User: How does a nanobody grip a site where greasy side chains lie among charged ones and exposed backbone? The target is a bacterial DUF6884 domain-containing protein, possibly just one domain of it.

Target sequence: MALVSCVSAKRSHAAPAGDLYTSALFEKAKRYAMSNAGSWYVLSAKHGLLAPHTVVEPYEMTLNDMPSRERREWARKVTAQLERVVAPGDTVLFLAGAKYREGLMPPLRARDVEVVVPMAGMRIGEQLAWLTRQNAR

Starting nanobody: QVQLQESGGGLVQPGGSLRLSCAASGSISSFDGVGWYRQPPGKQREWVATILGRNLINYADSVKGRFAISRDNAKNTVYLQMNDLKPEDTAVYYCNAFRNGTESWGQGTQVTVSS

The predicted pose of the binder on its target:
């Protein structure tokens, strides 16, 4: 399973969560997730864990602007949502920024769920280049 | 920096089998992914198979059902079991591993499938 974080650039109208976000980073990460994982979900600042086909309205919210307390509360909500779709022994592929993943990784590991963060420590340009190379396979 | 060394290549008849090994100089359990690529004569290197984390395994369509990638973390070794080999599988096979986008490559092992 892969988790892709939302981005600020969105369509101006309701769309499936997998189609709502319009940045190059999101589109490349979406393609990588679909090619390398059996399932994928969007990490939404507003909605938490979103299935790609769930239709949602555009919104103005980002974890990057949240105080740490609110980010921890968001992480607890998403951790509970993940329990319905992730089992012990599964691997979760994170294609998400640090603020989206940091509160999710410890509880997943505690449940014997492996976490993989292939772009950890990369700047945005490095992430785009890496995803381009991976998607060309 | 991890060093990778492939072995197990050779000459085999069509329909035959080979098992490639890739020995790593360090722990392979710390990598985000391990895999195999191949370069057929006169062609660009192409992807064959990858393991991401413990269990996310993917194959190129051309080898799916015939090849099996695996690893033994205790031996720091990645394997490629190749069954039902065809002349178009003739290539130099390269082992690959990556962590945080940093890739390591082996020197390659020749596989030749010919009657």
């Amino acid at each position: 399973m892969a988790l892709v974080s939302c981005v600020s650039a969105k369509r101006s109208h309701a769309a499936p969560a997998g189609d709502l976000y319009t940045s190059a980073l999101f589109e490349k990460a979406k393609r990588y997730a679909m090619s390398n994982a059996g399932s994928w979900y969007v990490l939404s600042a507003k909605h938490g864990l979103l299935a790609p086909h769930t239709v949602v309205e555009p919104y103005e919210m980002t974890l990057n602007d949240m105080p740490s307390r609110e980010r921890r509360e968001w992480a607890r909500k998403v951790t509970a949502q993940l329990e319905r779709v992730v089992a012990p022994g599964d691997t979760v592929l994170f294609l998400a920024g640090a603020k989206y993943r940091e509160g999710l990784m410890p509880p997943l590991r505690a449940r014997d769920v492996e976490v993989v963060v292939p772009m950890a420590g990369m700047r945005i340009g490095e992430q785009l280049a890496w995803l381009t190379r991976q998607n060309a396979r | 920096q991890v060093q990778l060394q492939e072995s197990g290549g050779g000459l085999v008849q069509p329909g035959g089998s080979l098992r490639l090994s890739c020995a790593a100089s360090g722990s392979i359990s710390s990598f985000d992914g391990v895999g195999w690529y191949r370069q057929p004569p006169g062609k660009q290197r192409e992807w064959v198979a990858t393991i991401l984390g413990r269990n996310l395994i993917n194959y190129a369509d051309s080898v799916k059902g015939r090849f099996a990638i695996s690893r033994d973390n205790a031996k720091n070794t990645v394997y490629l079991q190749m069954n039902d080999l065809k002349p178009e599988d003739t290539a130099v096979y390269y082992c690959n591993a990556f962590r945080n986008g940093t890739e390591s490559w082996g020197q390659g092992t020749q596989v030749t499938v010919s009657s």

Model: It has to cover the nonpolar surface without crowding it, while giving partners to any polar groups it buries. All structures and effects discussed here come from computation, not from experiment. Numbering runs sequentially along each chain rather than by an antibody scheme.

User: The starting design is the current lead for the first round. What does D32I do?

Model: Binder D32, in CDR1, rests against target V116 and P118. The edit is predicted to be neutral, so it is not kept. Isoleucine retains only the P118 contact. A nonpolar side chain should suit these neighbours, but an imperfect fit may cancel that advantage.

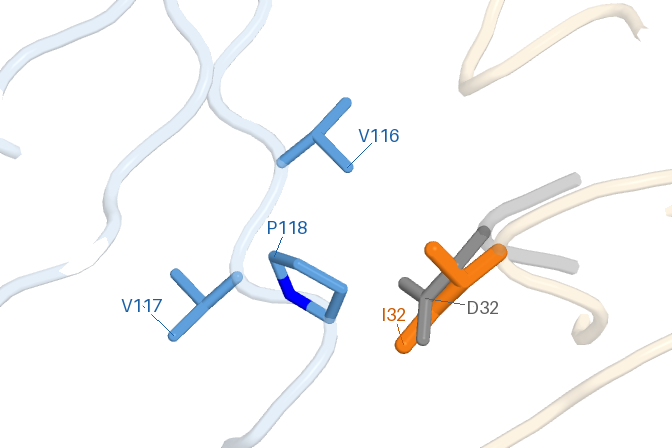
D32I beside target V116, V117 and P118, with the old side chain gray, the new one orange and target residues blue. These views use one predicted model apiece and draw its polar contacts as dashes; the text counts only contacts that most of the models share.

User: What about L56F?

Model: Binder L56, in CDR2, lies against T91 on a target strand. Phenylalanine is predicted to destabilize the complex greatly. No reliable binding arrangement emerges, so there are no new contacts to read. The ring may be hard to accommodate in this design.

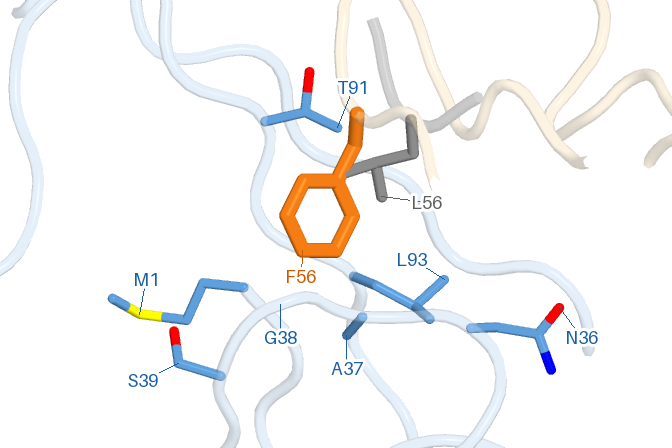
L56F with target N36, A37, T91 and L93.

User: How does N100D fare?

Model: Binder N100, in CDR3, only grazes target V117, P118, A120 and M122. The edit is predicted to be deleterious. Aspartate still brushes all of these but V117. Such faint contacts explain little, though a charge near nonpolar surface could carry a cost.

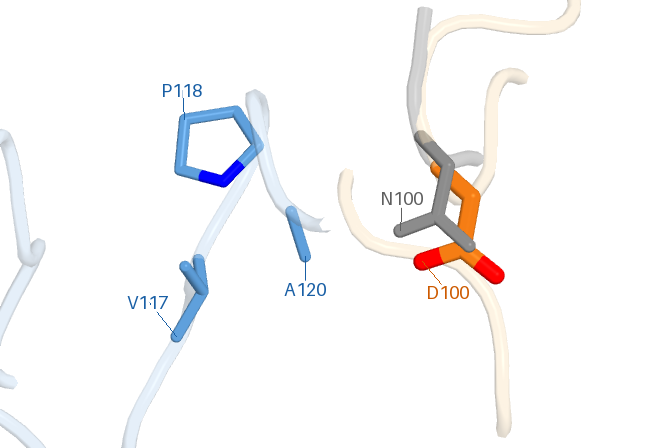
N100D near target V117, P118 and A120.

User: And histidine at position 56?

Model: L56H replaces the leucine that leans on target T91, and is predicted to be strongly deleterious. The nanobody cannot be placed with confidence. Histidine and phenylalanine differ in polarity but share a rigid ring, so shape may be the difficulty in this setting.

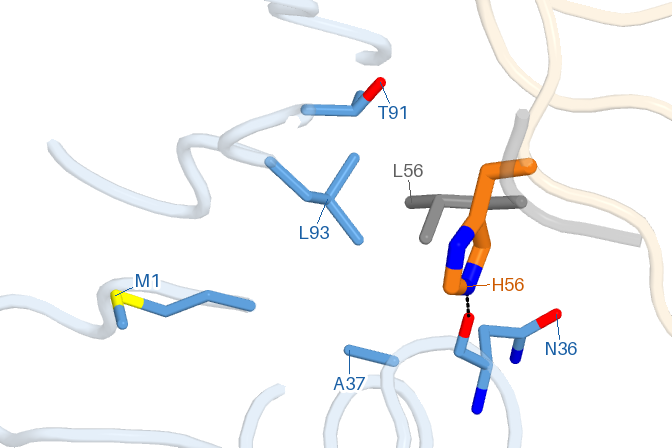
L56H among target M1, N36, A37, T91 and L93.

User: What happens with L52R?

Model: Binder L52, in CDR2, sits against Y32 and N36 of a target helix. Arginine is predicted to destabilize the complex severely, leaving no trustworthy model of binding. A long, charged side chain plausibly finds neither room nor a partner where leucine fits.

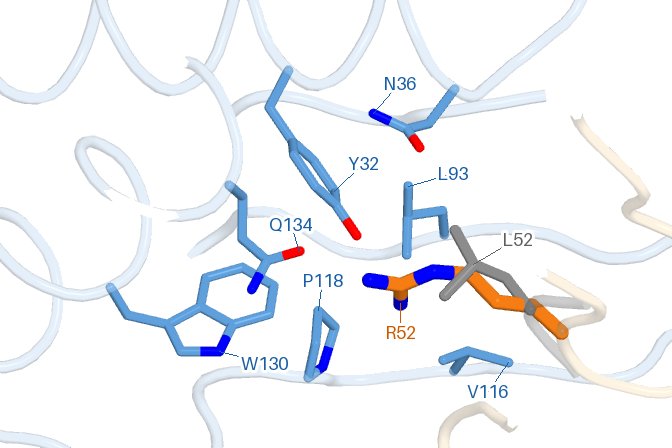
L52R laid onto the earlier design's pose, near target Y32, N36, L93 and W130.

User: What does the round with G53R show?

Model: Binder G53, also in CDR2, makes only glancing contact with target E114 and V116. The edit is predicted to be highly deleterious, and the bound geometry becomes uncertain. Although arginine could in principle pair with E114, the loop may need glycine's small size or backbone freedom.

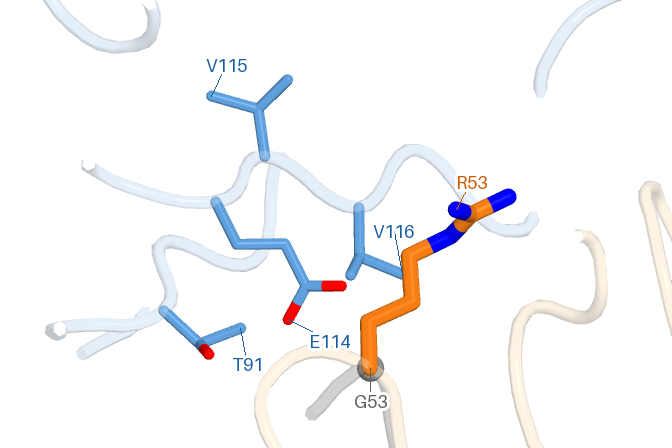
G53R laid onto the earlier design's pose, beside target T91, E114, V115 and V116.

User: Suppose L56F and N58T come together?

Model: Binder L56 touches target T91, while binder N58 hydrogen-bonds to the backbone of target N36. The pair is predicted to destabilize the complex greatly, and no dependable arrangement is found. The shorter threonine might miss that hydrogen bond, but L56F alone already does similar damage, so the effect of N58T is unknown.

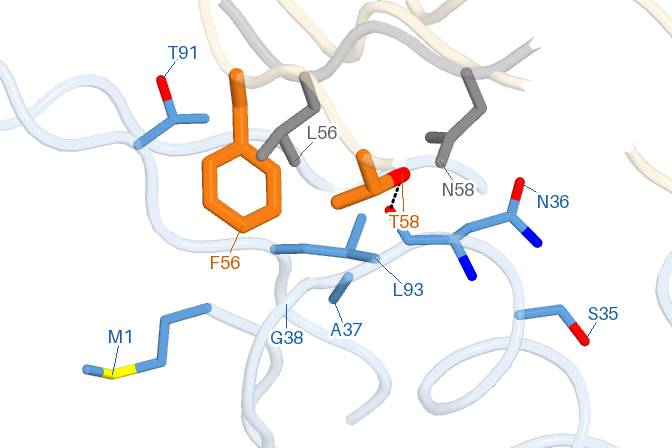
The L56F and N58T variant, with target N36, A37, T91 and L93.

User: How about D32Y?

Model: The current lead is still the starting design, with its D32 against target V116 and P118. Tyrosine is predicted to be strongly deleterious. No convincing docked position results. Since isoleucine is tolerated, the ring's bulk is a likelier cause than the loss of charge.

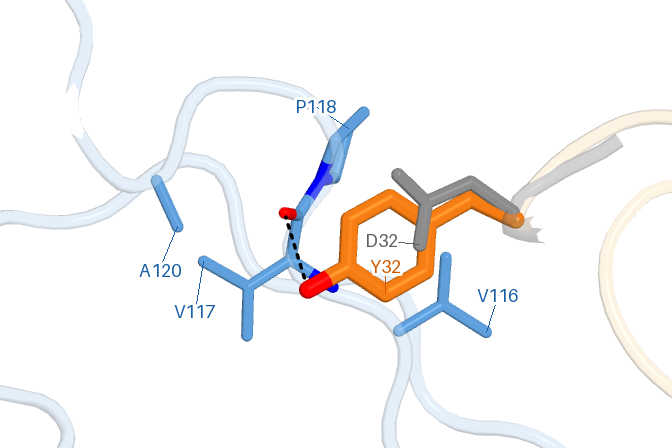
D32Y with target V116, V117, P118 and A120.

User: And D32V?

Model: This replaces the same aspartate beside target V116 and P118. It is predicted to be beneficial, and the variant becomes the current lead. Valine nestles against target V117 and P118. Taken together, the edits here suggest a nonpolar spot with limited room: valine fits, isoleucine brings no net gain, and tyrosine is too large.

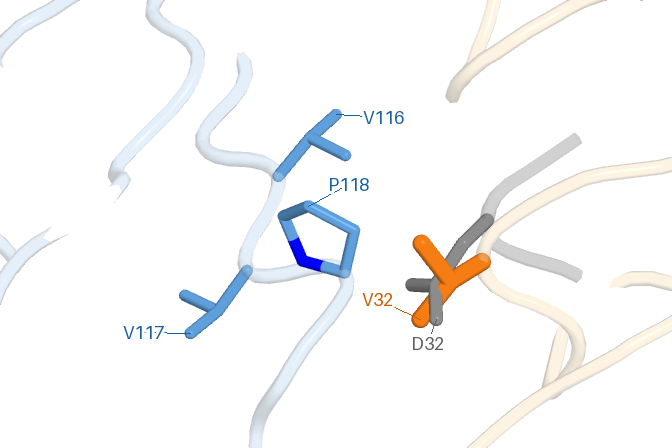
D32V next to target V116, V117 and P118.

User: With V32 in place, what does F98L do?

Model: Binder F98, in CDR3, contacts target P118 and W130. Leucine is predicted to stabilize the complex, so it joins V32 in the current lead. It keeps both contacts. Elsewhere, binder E103 gains a salt bridge with target R133, and binder V32 loses its contact with target V117. The smaller, more flexible side chain may let CDR3 settle so that the charges meet.

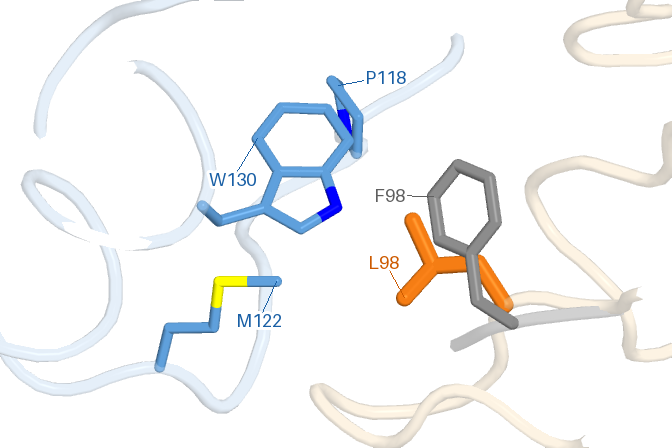
F98L with target P118, M122 and W130.

User: What does N100D do on this background?

Model: Binder N100 now just skims target A120 and G121. This time the edit is predicted to be neutral, and the current lead stands. Aspartate makes the same light contacts. The position no longer brushes target V117, P118 or M122, which may explain why the charge is now tolerated.

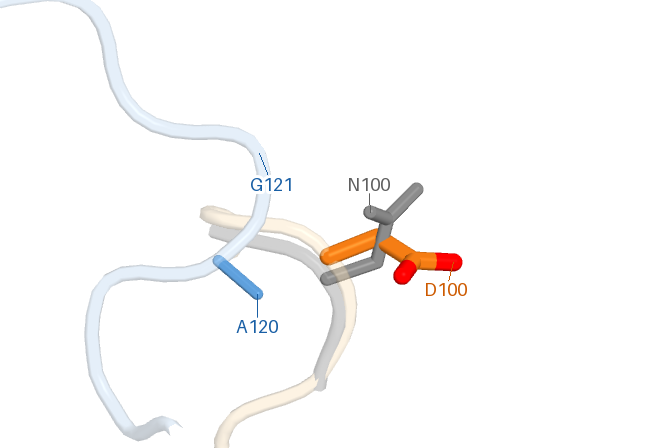
N100D beside target A120 and G121.

User: What about L52D?

Model: In the current lead, binder L52 lies against target Y32 and L93. Aspartate is predicted to be severely deleterious, with no credible binding mode. Both a positive and a negative charge fare badly here, probably because these neighbours cannot replace the water that a charged group gives up.

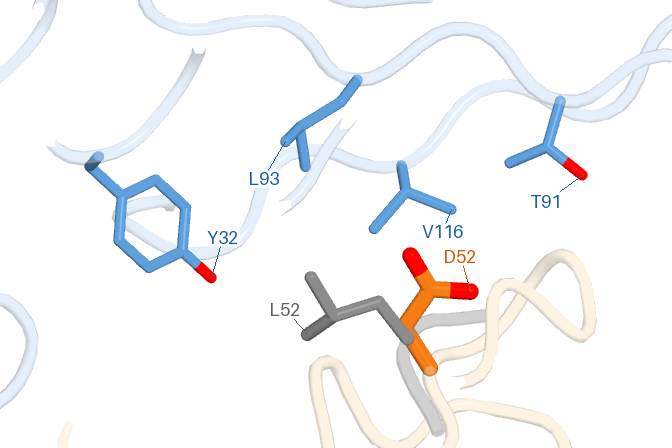
L52D laid onto the earlier design's pose, near target Y32, T91, L93 and V116.

User: How does a round combining L56F and N100D turn out?

Model: Binder L56 now rests on target L93, and binder N100 lightly brushes target A120 and G121. Together the edits are predicted to stabilize the complex, and both enter the current lead.

Binder F56 spreads across target N36, A37, T91 and L93, binder D100 stays peripheral, and binder L98 adds a contact with target M122. N100D alone is neutral on this background, which points to the ring's broader packing, although the two edits may cooperate. L56F is strongly deleterious in the starting design, so V32 and L98 may have adjusted the fit enough to admit it.

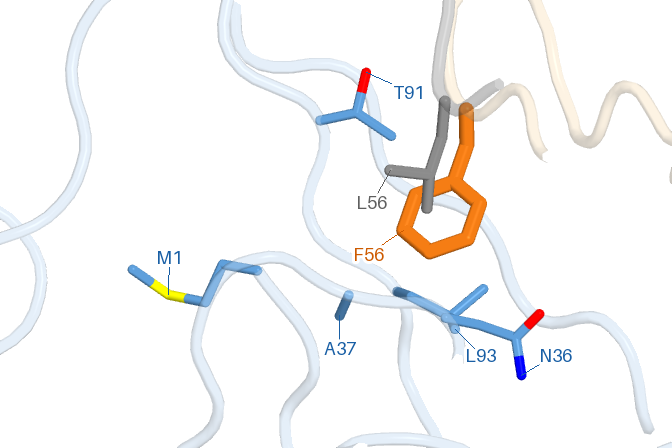
L56F amid target M1, N36, A37, T91 and L93.

User: What follows from N58V with L98V?

Model: Binder N58 touches target N36 and hydrogen-bonds to its backbone, while binder L98 lies against target M122 and W130. This combination is predicted to be highly deleterious, and yields no reliable placement. Valine's side chain cannot make the hydrogen bond at 58 and may be too short at 98. Either edit, or both, could be responsible.

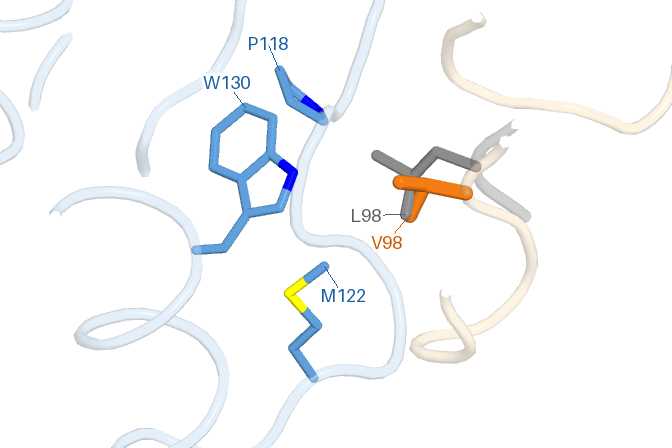
L98V near target P118, M122 and W130.

User: And L52I with E103T?

Model: Binder L52 by now only grazes target Y32, L93, V116 and P118, and binder E103 forms the salt bridge with target R133. The pair is predicted to destabilize the complex greatly and is not kept.

The nanobody shifts: its I52 meets target V116, and its T103 has no lasting contact. Binder L98 leaves target M122 and W130, and binder G101 loses its backbone hydrogen bond to target A120. Binder R99 instead bonds to the A120 backbone and leans on M122. Losing the salt bridge may loosen CDR3, or isoleucine's branching may nudge CDR2, but the two effects cannot be separated.

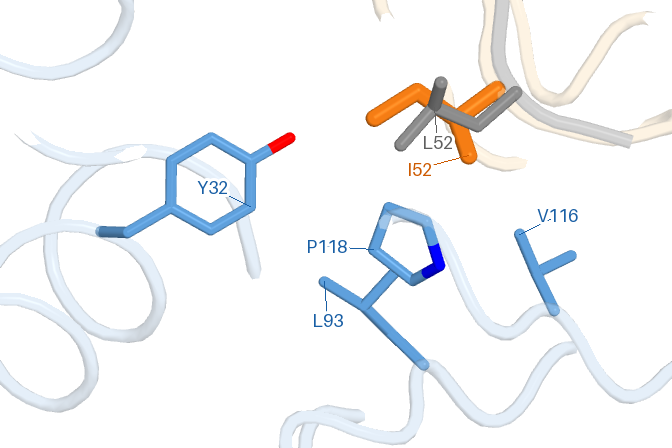
L52I with target Y32, L93, V116 and P118.

User: Which design is best overall?

Model: The one carrying D32V, L56F, F98L and N100D. It is predicted to form a far more favorable complex than the start, with a confidently modelled interface.

Final sequence: QVQLQESGGGLVQPGGSLRLSCAASGSISSFVGVGWYRQPPGKQREWVATILGRNFINYADSVKGRFAISRDNAKNTVYLQMNDLKPEDTAVYYCNALRDGTESWGQGTQVTVSS

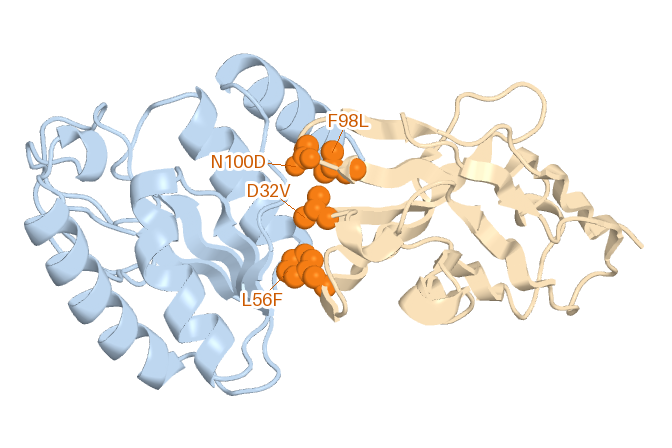
The whole final complex, with the target pale blue, the binder pale orange and the side chains changed by D32V, L56F, F98L and N100D as orange spheres.

User: So what does this target want from a binder?

Model: The predictions favor nonpolar side chains of well-matched size: valine at binder 32 against target P118, and leucine at binder 98 against target M122 and W130. Phenylalanine at binder 56 covers target N36, A37, T91 and L93, but its benefit appears only alongside V32, L98 and D100.

Polar contacts surround this packing in the favored model. Binder N58 bonds to the backbone of target N36, and the backbone of binder G101 to that of target A120. Binder R54 and N55 make backbone hydrogen bonds to target E114, with R54 adding a salt bridge. Binder E103 pairs with target R133, and binder W47 and T50 hold target R137.

The predictions disfavor charge at binder 52, arginine in place of G53 and a bulky ring at 32. They also argue for keeping binder N58, L98 and E103, though that evidence comes from paired edits. At binder 56 and 100 the predicted effect depends on the rest of the sequence, so an edit rejected in one design can deserve another look once the interface changes.